Designing a minibinder against a TrmB domain protein from Methanopyri

The starting design was a 63-residue minibinder that laid two helices and their connecting loop across a largely helical surface. Its target was the transcription regulator TrmB N-terminal domain-containing protein from Methanopyri.

Target sequence: MRDLRPITVELKHGVAELTPEKVLSCTFGISEEAARAYILMLKREEEAPFTVEEVGELMNRSRSVAQRALQALMEVGLVKREPRILPRGGRRYLYTPVSWEVARKLGKDNVRRICETIERWFDEFELEEAEGGEKDVGEAPVQG

Starting binder: MSRIDRFFIRLFKYIAREAVRAGDRQMLRMTYNMTYLVARLRGYSPEEAERIADDVIEAGRRQ

Modelled complex:
């Protein structure tokens, strides 16, 4: 069974919860509501795939809110969309959440990208103090 | 604003700038959400955290 329990964090003025929604929001760059939609689908993974209307029902939100959430989730790789051909012709889309194991890997990869950006700063930063001390002997001596 | 708060804001502005330069829209959104969360953990109100996160992103786009 998926373990999606929040992690408590001590704050200056108390204790806060790092809910799965907040962590996914930060590590995937999606709204907390989109993250909530993913979690709700994941908890009922056996019932996948879902229509947008079914996702709206899970969220207790309108179809349009659910559609925006699903679009965001597709863009970050947490949901996959498949067409279903209707008996009378035409088409509707069905949505499947990626497994938590896949999401875990994707989230860690996203965090790594942030960390690599910070590492590049360290790679490129030069300490100007050493440059100042290495001036050519032909330049004026340190004046005091 | 505390020295610690100025530090994390400057760090996220750097990350936002790099995300813009790389065309990495997801990283830019991640930076917004992380800035907001860190600000909230530092005790800023929701409205203040939004302003801080907006400023971080705008600073990155100006570069």
């Amino acid at each position: 069974m998926r373990d999606l329990r929040p992690i408590t964090v001590e704050l200056k003025h108390g204790v806060a919860e790092l809910t799965p929604e907040k962590v996914l929001s930060c590590t995937f760059g999606i709204s907390e509501e989109a993250a909530r939609a993913y979690i709700l689908m994941l908890k009922r993974e056996e019932e996948a795939p879902f229509t947008v209307e079914e996702v709206g029902e899970l969220m207790n939100r309108s179809r349009s809110v659910a559609q925006r959430a699903l679009q965001a989730l597709m863009e970050v790789g947490l949901v996959k969309r498949e067409p279903r051909i209707l008996p009378r012709g035409g088409r509707r889309y069905l949505y499947t959440p990626v497994s938590w194991e896949v999401a875990r890997k994707l989230g860690k990869d996203n965090v790594r990208r942030i960390c690599e950006t910070i590492e590049r700063w360290f790679d490129e930063f030069e300490l100007e103090e050493a440059e100042g001390g290495e001036k050519d002997v032909g330049e004026a001596p340190v004046q005091g | 604003m505390s020295r610690i708060d100025r530090f994390f804001i400057r760090l996220f502005k750097y990350i936002a700038r790099e995300a813009v330069r790389a065309g990495d829209r997801q990283m830019l959104r991640m930076t917004y959400n992380m800035t907001y969360l860190v600000a909230r953990l530092r005790g800023y109100s929701p409205e203040e955290a939004e302003r801080i996160a907006d400023d971080v992103i705008e600073a990155g786009r100006r570069q």

On the binder's first helix, Tyr14, Ile15 and Glu18 rested against the target's Ile114, Thr117, Ile118 and Trp121. In the binder's loop, Asp24 formed a salt bridge with target Arg113. The second helix followed the target from Ser25 to Ile30, with binder Met30 nestled between that stretch and target Ile114, and binder Asn33 supplying hydrogen bonds. All structures and outcomes here came from computer predictions, and none was measured. Each round applied one or more swaps to the working design, the best binder up to that point.

Round 1. Leu41Val shortened a side chain late in the second helix that lay against target Leu11. The variant underperformed the starting design in silico and was set aside. Valine still reached the same residue, so the contacts offered little explanation, though its lower helix propensity may have mattered.

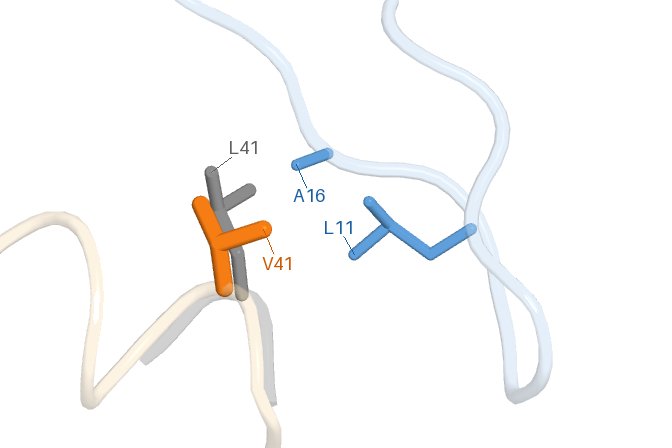
Leu41Val beside target Leu11 and Ala16, with the old side chain in gray, the new one in orange and target residues in blue. Only one of the repeated predictions is pictured each time, with dashes for its possible hydrogen bonds; the text follows the consensus of the predictions, so the two can differ.

Round 2. Arg10His replaced a first-helix residue with no steady partner on the target. The modelled interaction got stronger, and this became the working design. His10 leaned on target Trp121 and hydrogen-bonded to it. Nearby, binder Leu11 also met that tryptophan, binder Tyr14 gained a hydrogen bond to target Glu124, and binder Glu18 formed a salt bridge with target Arg120. The compact ring probably helped the whole helix settle.

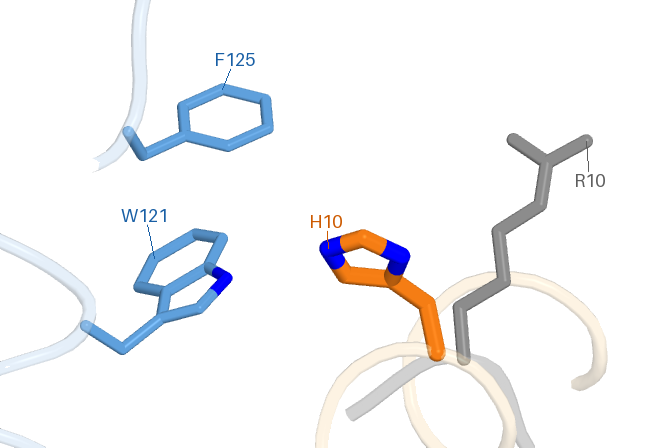
Arg10His, shown with target Trp121 and Phe125.

Round 3. His10Lys/Leu37Phe changed both the histidine on target Trp121 and a second-helix leucine touching target Leu18 and Cys26. The pair was predicted to destabilize the complex greatly and was dropped. Phe37 lay against target Lys22 and Cys26, while Lys10 only grazed target Val137. Binder Leu11 and Tyr14 lost their newly acquired contacts. That pattern pointed toward the missing histidine, although this round could not separate the swaps.

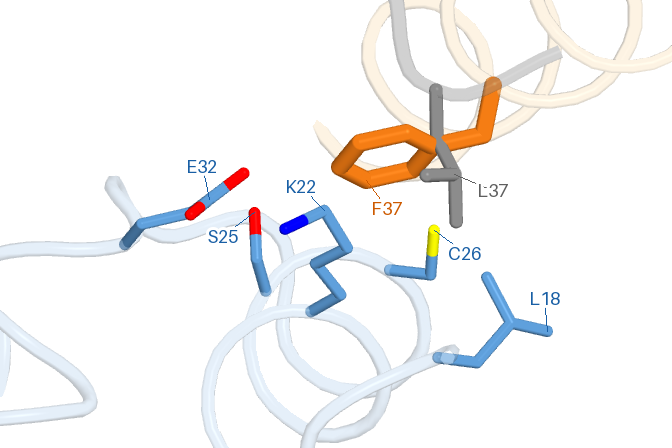
Leu37Phe among target Leu18, Lys22, Ser25, Cys26 and Glu32.

Round 4. Tyr14His altered a first-helix ring that spanned target Thr117, Arg120 and Trp121 and hydrogen-bonded to target Glu124. The result was expected to be a much weaker binder, so tyrosine stayed. Histidine touched target Trp121 and bonded to the backbone of target Thr117, but the other partners were gone. It was probably too short to cover the same surface.

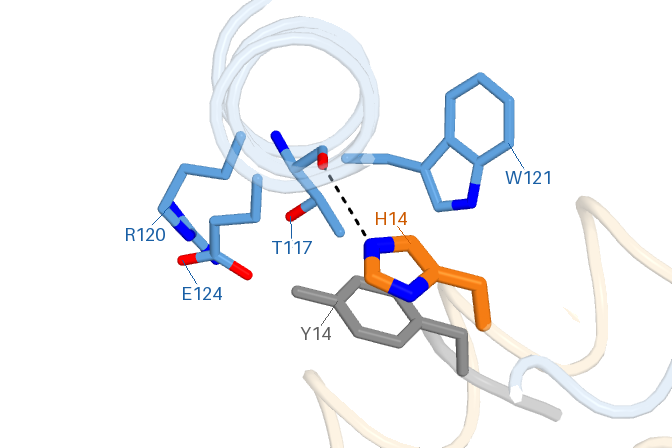
Tyr14His with target Thr117, Arg120, Trp121 and Glu124.

Round 5. Ile15Lys/Met34Pro involved both helices: the isoleucine had touched target Ile114, Thr117 and Ile118, and the methionine target Cys26. The modelled interaction became far weaker, and neither swap was kept. The binder could not be placed reliably. A charge in a hydrophobic patch and a proline within a helix were both plausible causes.

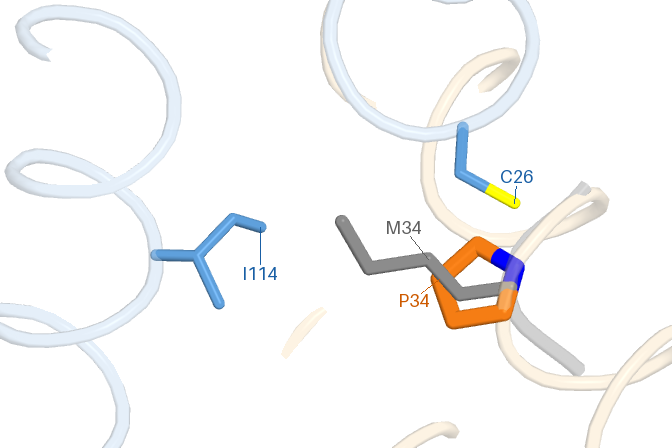
Met34Pro near target Cys26 and Ile114, with the variant laid onto the earlier design's pose.

Round 6. Met27Arg put a charge early in the second helix, where methionine had rested on target Arg113 and Ile114. This swap was predicted to destabilize the complex and was discarded. Arg27 kept contact with target Ile114 and hydrogen-bonded to target Thr117, but sat near target Arg113 and Arg120. Repulsion likely outweighed the new bond.

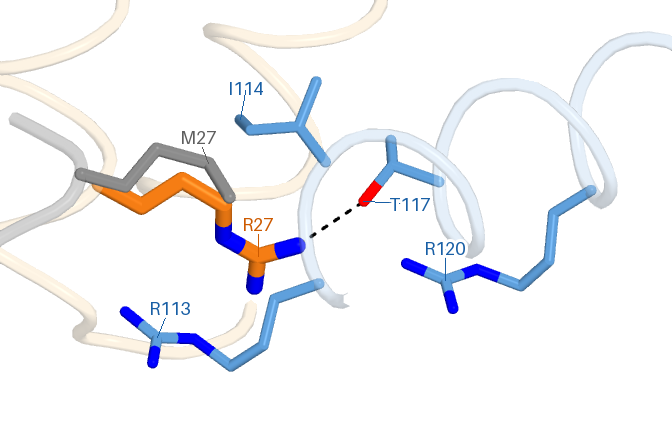
Met27Arg amid target Arg113, Ile114, Thr117 and Arg120.

Round 7. Met27Gly removed that same side chain from its place on target Arg113 and Ile114. In silico it underperformed the working design, which kept its methionine. Glycine merely brushed target Arg113, suggesting that the site needed nonpolar bulk. It may also have loosened the helix.

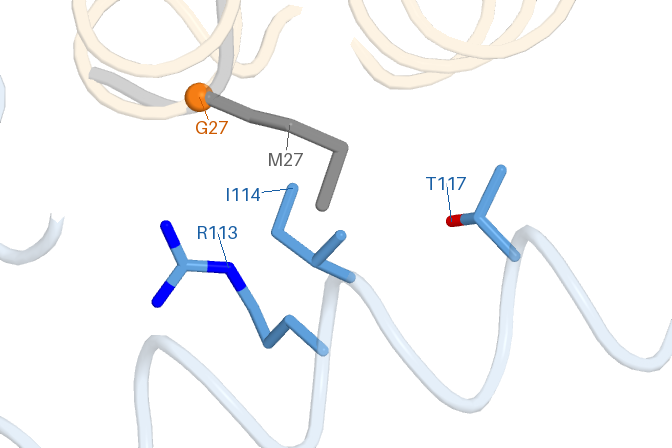
Met27Gly facing target Arg113, Ile114 and Thr117.

Round 8. Asn33Met/Arg42Glu changed two second-helix residues. The asparagine had hydrogen-bonded to the target's Ser25 side chain and its Ser25 and Ile30 backbone, while the arginine had sat near the like-charged target Lys12. The variant was expected to bind far more weakly and was rejected. No dependable placement emerged. Methionine's inability to replace those hydrogen bonds was a likely cause, though the charge reversal was never tested alone.

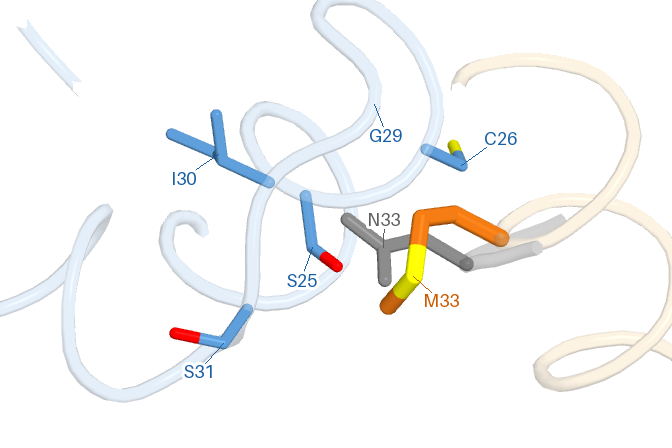
Asn33Met alongside target Ser25, Cys26, Gly29, Ile30 and Ser31.

Round 9. Gln26Met replaced a residue near the start of the second helix that touched target Phe28 and Val76 and hydrogen-bonded to the former's backbone. The modelled interaction was essentially unchanged, and the working design stood. Methionine retained only target Val76, so that hydrogen bond appeared dispensable, or perhaps was offset by nonpolar contact.

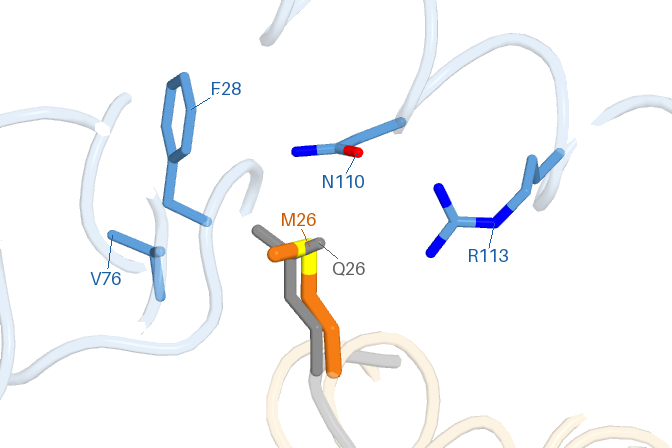
Gln26Met with target Phe28, Val76, Asn110 and Arg113.

Round 10. His10Met/Met34Arg exchanged the residues lying on target Trp121 and Cys26, respectively. Together they underperformed by a wide margin in silico and were not retained. The binder's position was too uncertain to read contacts from. Losing the histidine's hydrogen bond, forcing a charge against a nonpolar surface, or both could have been responsible.

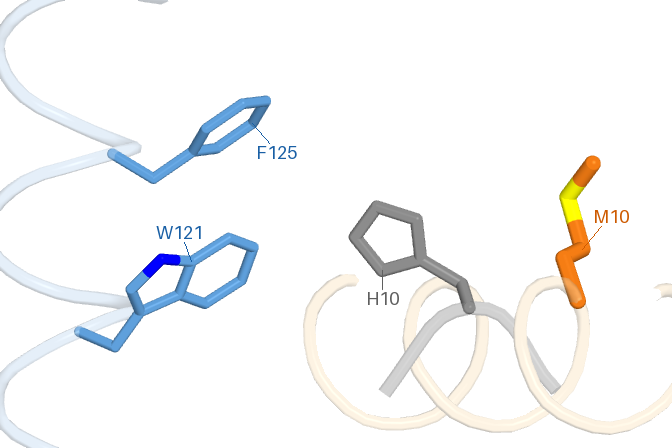
His10Met next to target Trp121 and Phe125.

Round 11. Asp24Trp/Asn33Leu put hydrophobic residues in place of the loop's salt bridge to target Arg113 and the hydrogen bonds to target Ser25 and Ile30. A large destabilization of the complex was predicted, and the pair was dropped. The binder shifted, with Trp24 against target Arg113 and Leu33 against target Ser25 and Gly29. Packing apparently could not substitute for the polar links, though each swap's share remained unknown.

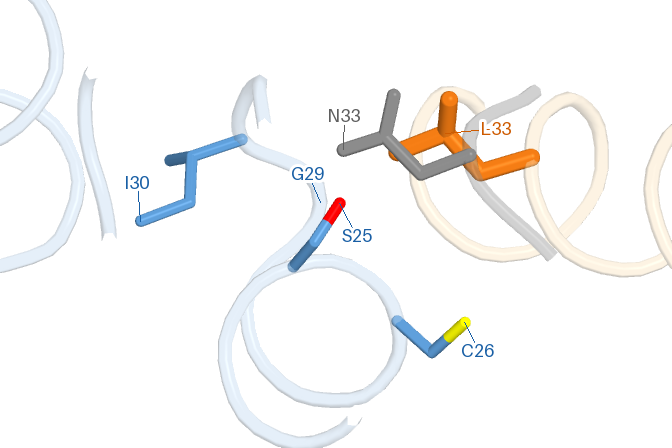
Asn33Leu by target Ser25, Cys26, Gly29 and Ile30.

Round 12. Arg17Lys/Met27Phe combined a first-helix position lacking steady target contact with the methionine on target Arg113 and Ile114. This variant outperformed the working design in silico, and both swaps were carried forward. Phe27 kept the same partners, and Lys17 still had none. Target Ile114 now touched binder Met34 and no longer binder Ile15. The aromatic ring may have filled the site better, but its effect was not isolated.

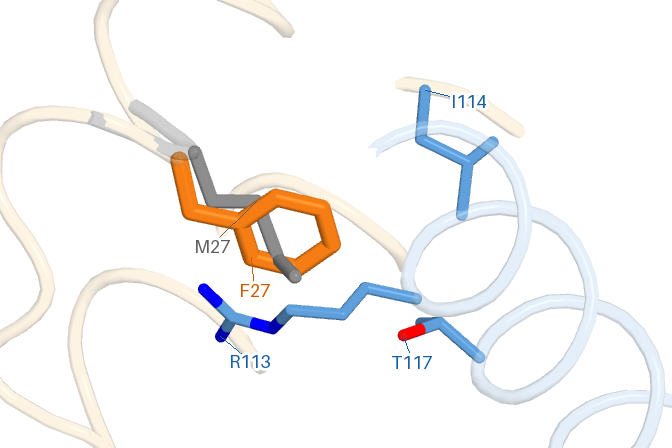
Met27Phe facing target Arg113, Ile114 and Thr117.

Round 13. Arg3Thr/Gln26Tyr altered an arginine early in the first helix that skimmed target Gly138, along with the glutamine on target Phe28 and Val76. The modelled interaction weakened sharply, so neither was adopted. Thr3 had no lasting contact, and Tyr26 kept only target Val76. Methionine had given up the same contacts harmlessly in round 9, so their loss was not explanation enough. Tyrosine's bulk or the threonine may have contributed.

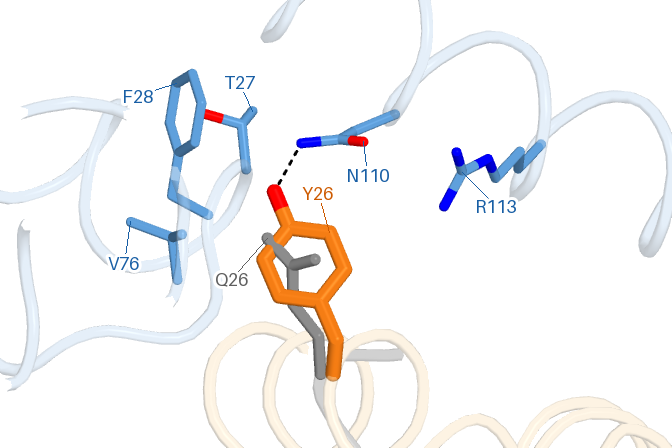
Gln26Tyr with target Thr27, Phe28, Val76, Asn110 and Arg113.

Round 14. Phe7Leu/Asp24Glu trimmed a first-helix residue on target Trp121 and lengthened the loop acid paired with target Arg113. The combination was predicted to stabilize the complex and became the working design. The binder shifted, Leu7 reached both target Trp121 and Phe125, and Glu24 preserved the salt bridge. Binder His10 moved its packing from target Trp121 to Phe125. Either swap, or both, might have allowed the new fit.

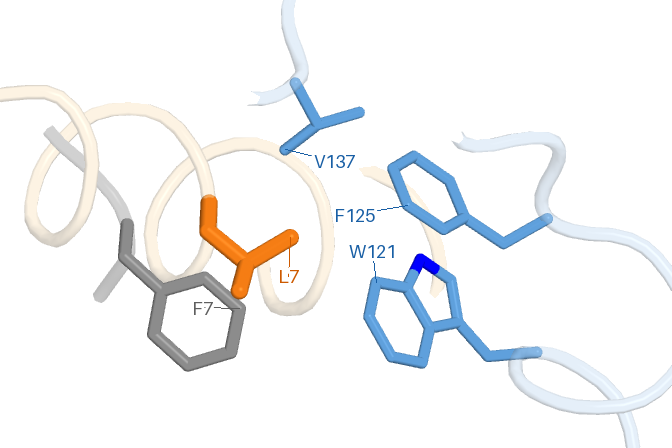
Phe7Leu near target Trp121, Phe125 and Val137.

Round 15. Ile4Thr/Glu24Tyr changed a first-helix residue with no steady target partner and the acid bridging to target Arg113. A far weaker binder was expected, and the variant was set aside. Its placement on the target was unresolved. Loss of the salt bridge seemed the likelier cause, consistent with round 11, although both rounds included a second swap.

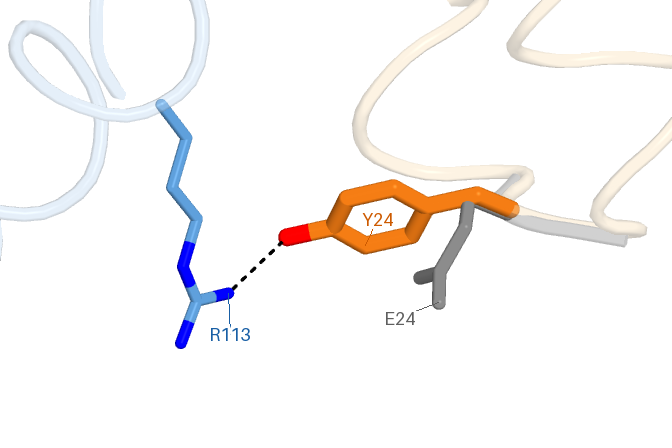
Glu24Tyr opposite target Arg113.

Round 16. Leu37Phe came alone this time, at a leucine now touching target Lys22 and Cys26. It ran about level with the working design in silico, and leucine stayed. The ring kept both partners and added target Leu18, apparently to no net benefit. This tolerance cast further suspicion on His10Lys in round 3, though the surrounding design had since changed.

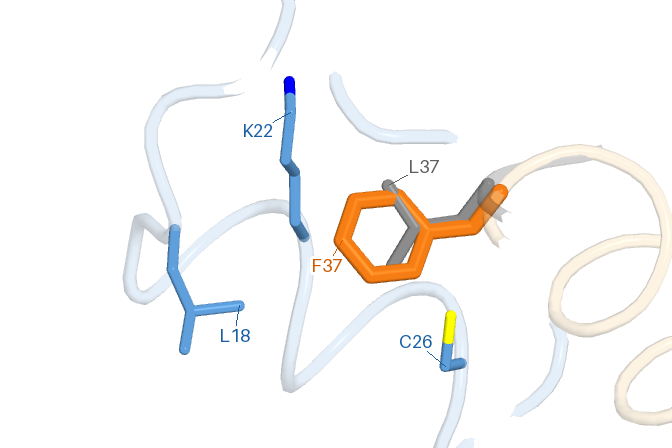
Leu37Phe beside target Leu18, Lys22 and Cys26.

Round 17. Arg3Leu replaced an arginine that by now rested against target Glu131. The swap was predicted to leave the complex about as stable as before and was not kept. Leu3 only brushed target Ala130, while binder His10 gained packing and a hydrogen bond with target Glu129. The arginine's contact seemed minor or readily compensated.

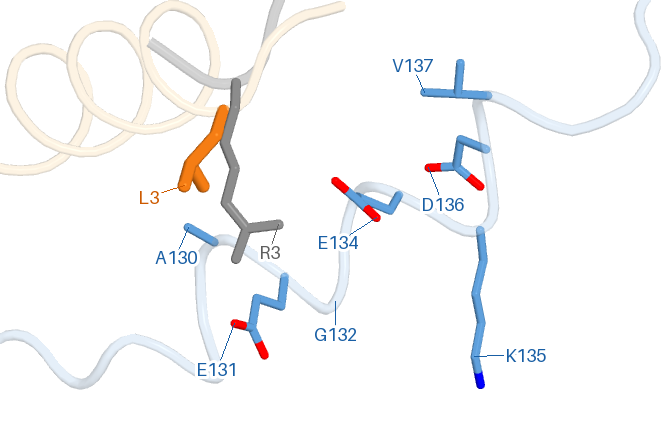
Arg3Leu with nearby target residues, including Ala130, Glu131 and Val137.

Round 18. Arg3Leu/Thr35Ala again replaced the arginine on target Glu131, together with a second-helix threonine lacking steady target contact. The modelled interaction held about even, leaving the working design in place. Leu3 grazed target Leu127 and Ala130, Ala35 found no partner, and binder His10 again bonded to target Glu129. Both swapped positions appeared peripheral.

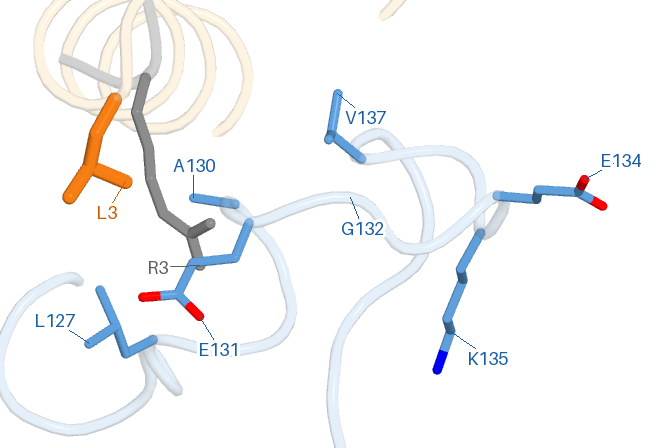
Arg3Leu with nearby target residues, including Leu127, Ala130 and Glu131.

Round 19. Glu18Leu changed a first-helix acid that lay on target Thr117 and formed a salt bridge with target Arg120. It underperformed heavily in silico and was discarded. Leucine scarcely reached either residue, and the binder moved. Its Tyr14 lost packing against target Arg120 and Glu124, and its Leu7 left target Phe125. The salt bridge had probably helped hold the helix in register.

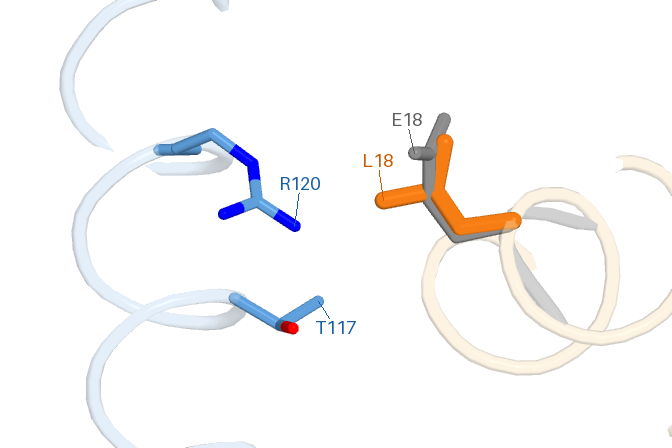
Glu18Leu near target Thr117 and Arg120, with the old binder laid onto the new pose.

The best design overall was the one from round 14, carrying Phe7Leu/Arg10His/Arg17Lys/Asp24Glu/Met27Phe. It was expected to be a much stronger binder than the starting design, and its interface was predicted with confidence.

Final binder: MSRIDRLFIHLFKYIAKEAVRAGERQFLRMTYNMTYLVARLRGYSPEEAERIADDVIEAGRRQ

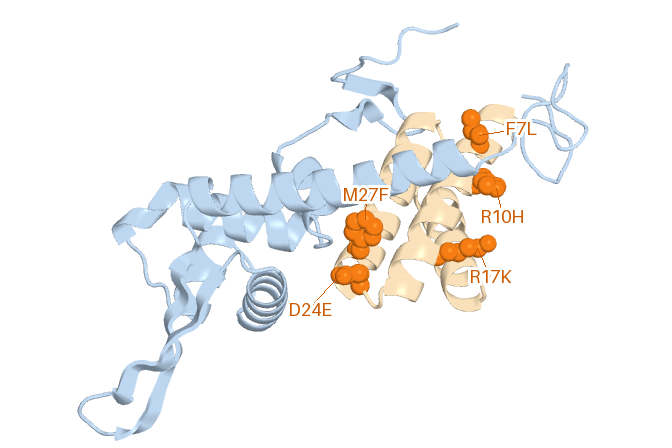
The whole final complex, with the target in pale blue, the binder in pale orange and side chains that differ from the start as orange spheres.

What, then, did this target want? Along the binder's first helix, the predictions favored histidine at 10 to hydrogen-bond with target Trp121, tyrosine at 14 to reach from target Thr117 to Glu124, and glutamate at 18 to pair with target Arg120. Single swaps supported each choice. Around them, binder Leu7, Leu11 and Ile15 covered the target's nonpolar Ile118, Trp121 and Phe125.

Further along the binder, the predictions favored a large, uncharged hydrophobic side chain at 27, against target Arg113 and Ile114. Paired swaps gave less direct support for an acid at 24 facing target Arg113, asparagine at 33 bonding to target Ser25 and Ile30, and a nonpolar residue at 34 on target Cys26. Binder Met30 sat centrally but was never varied. Binder positions 3, 35 and 37 tolerated some change, and 26 accepted methionine.

The predictions argued against arginine or glycine at binder position 27, histidine at 14, leucine at 18 and, in the starting design, valine at 41. With less certainty, they also discouraged positive charges at 15 or 34, proline within the second helix, tyrosine at 26, and hydrophobic replacements for the polar residues at 10, 24 and 33.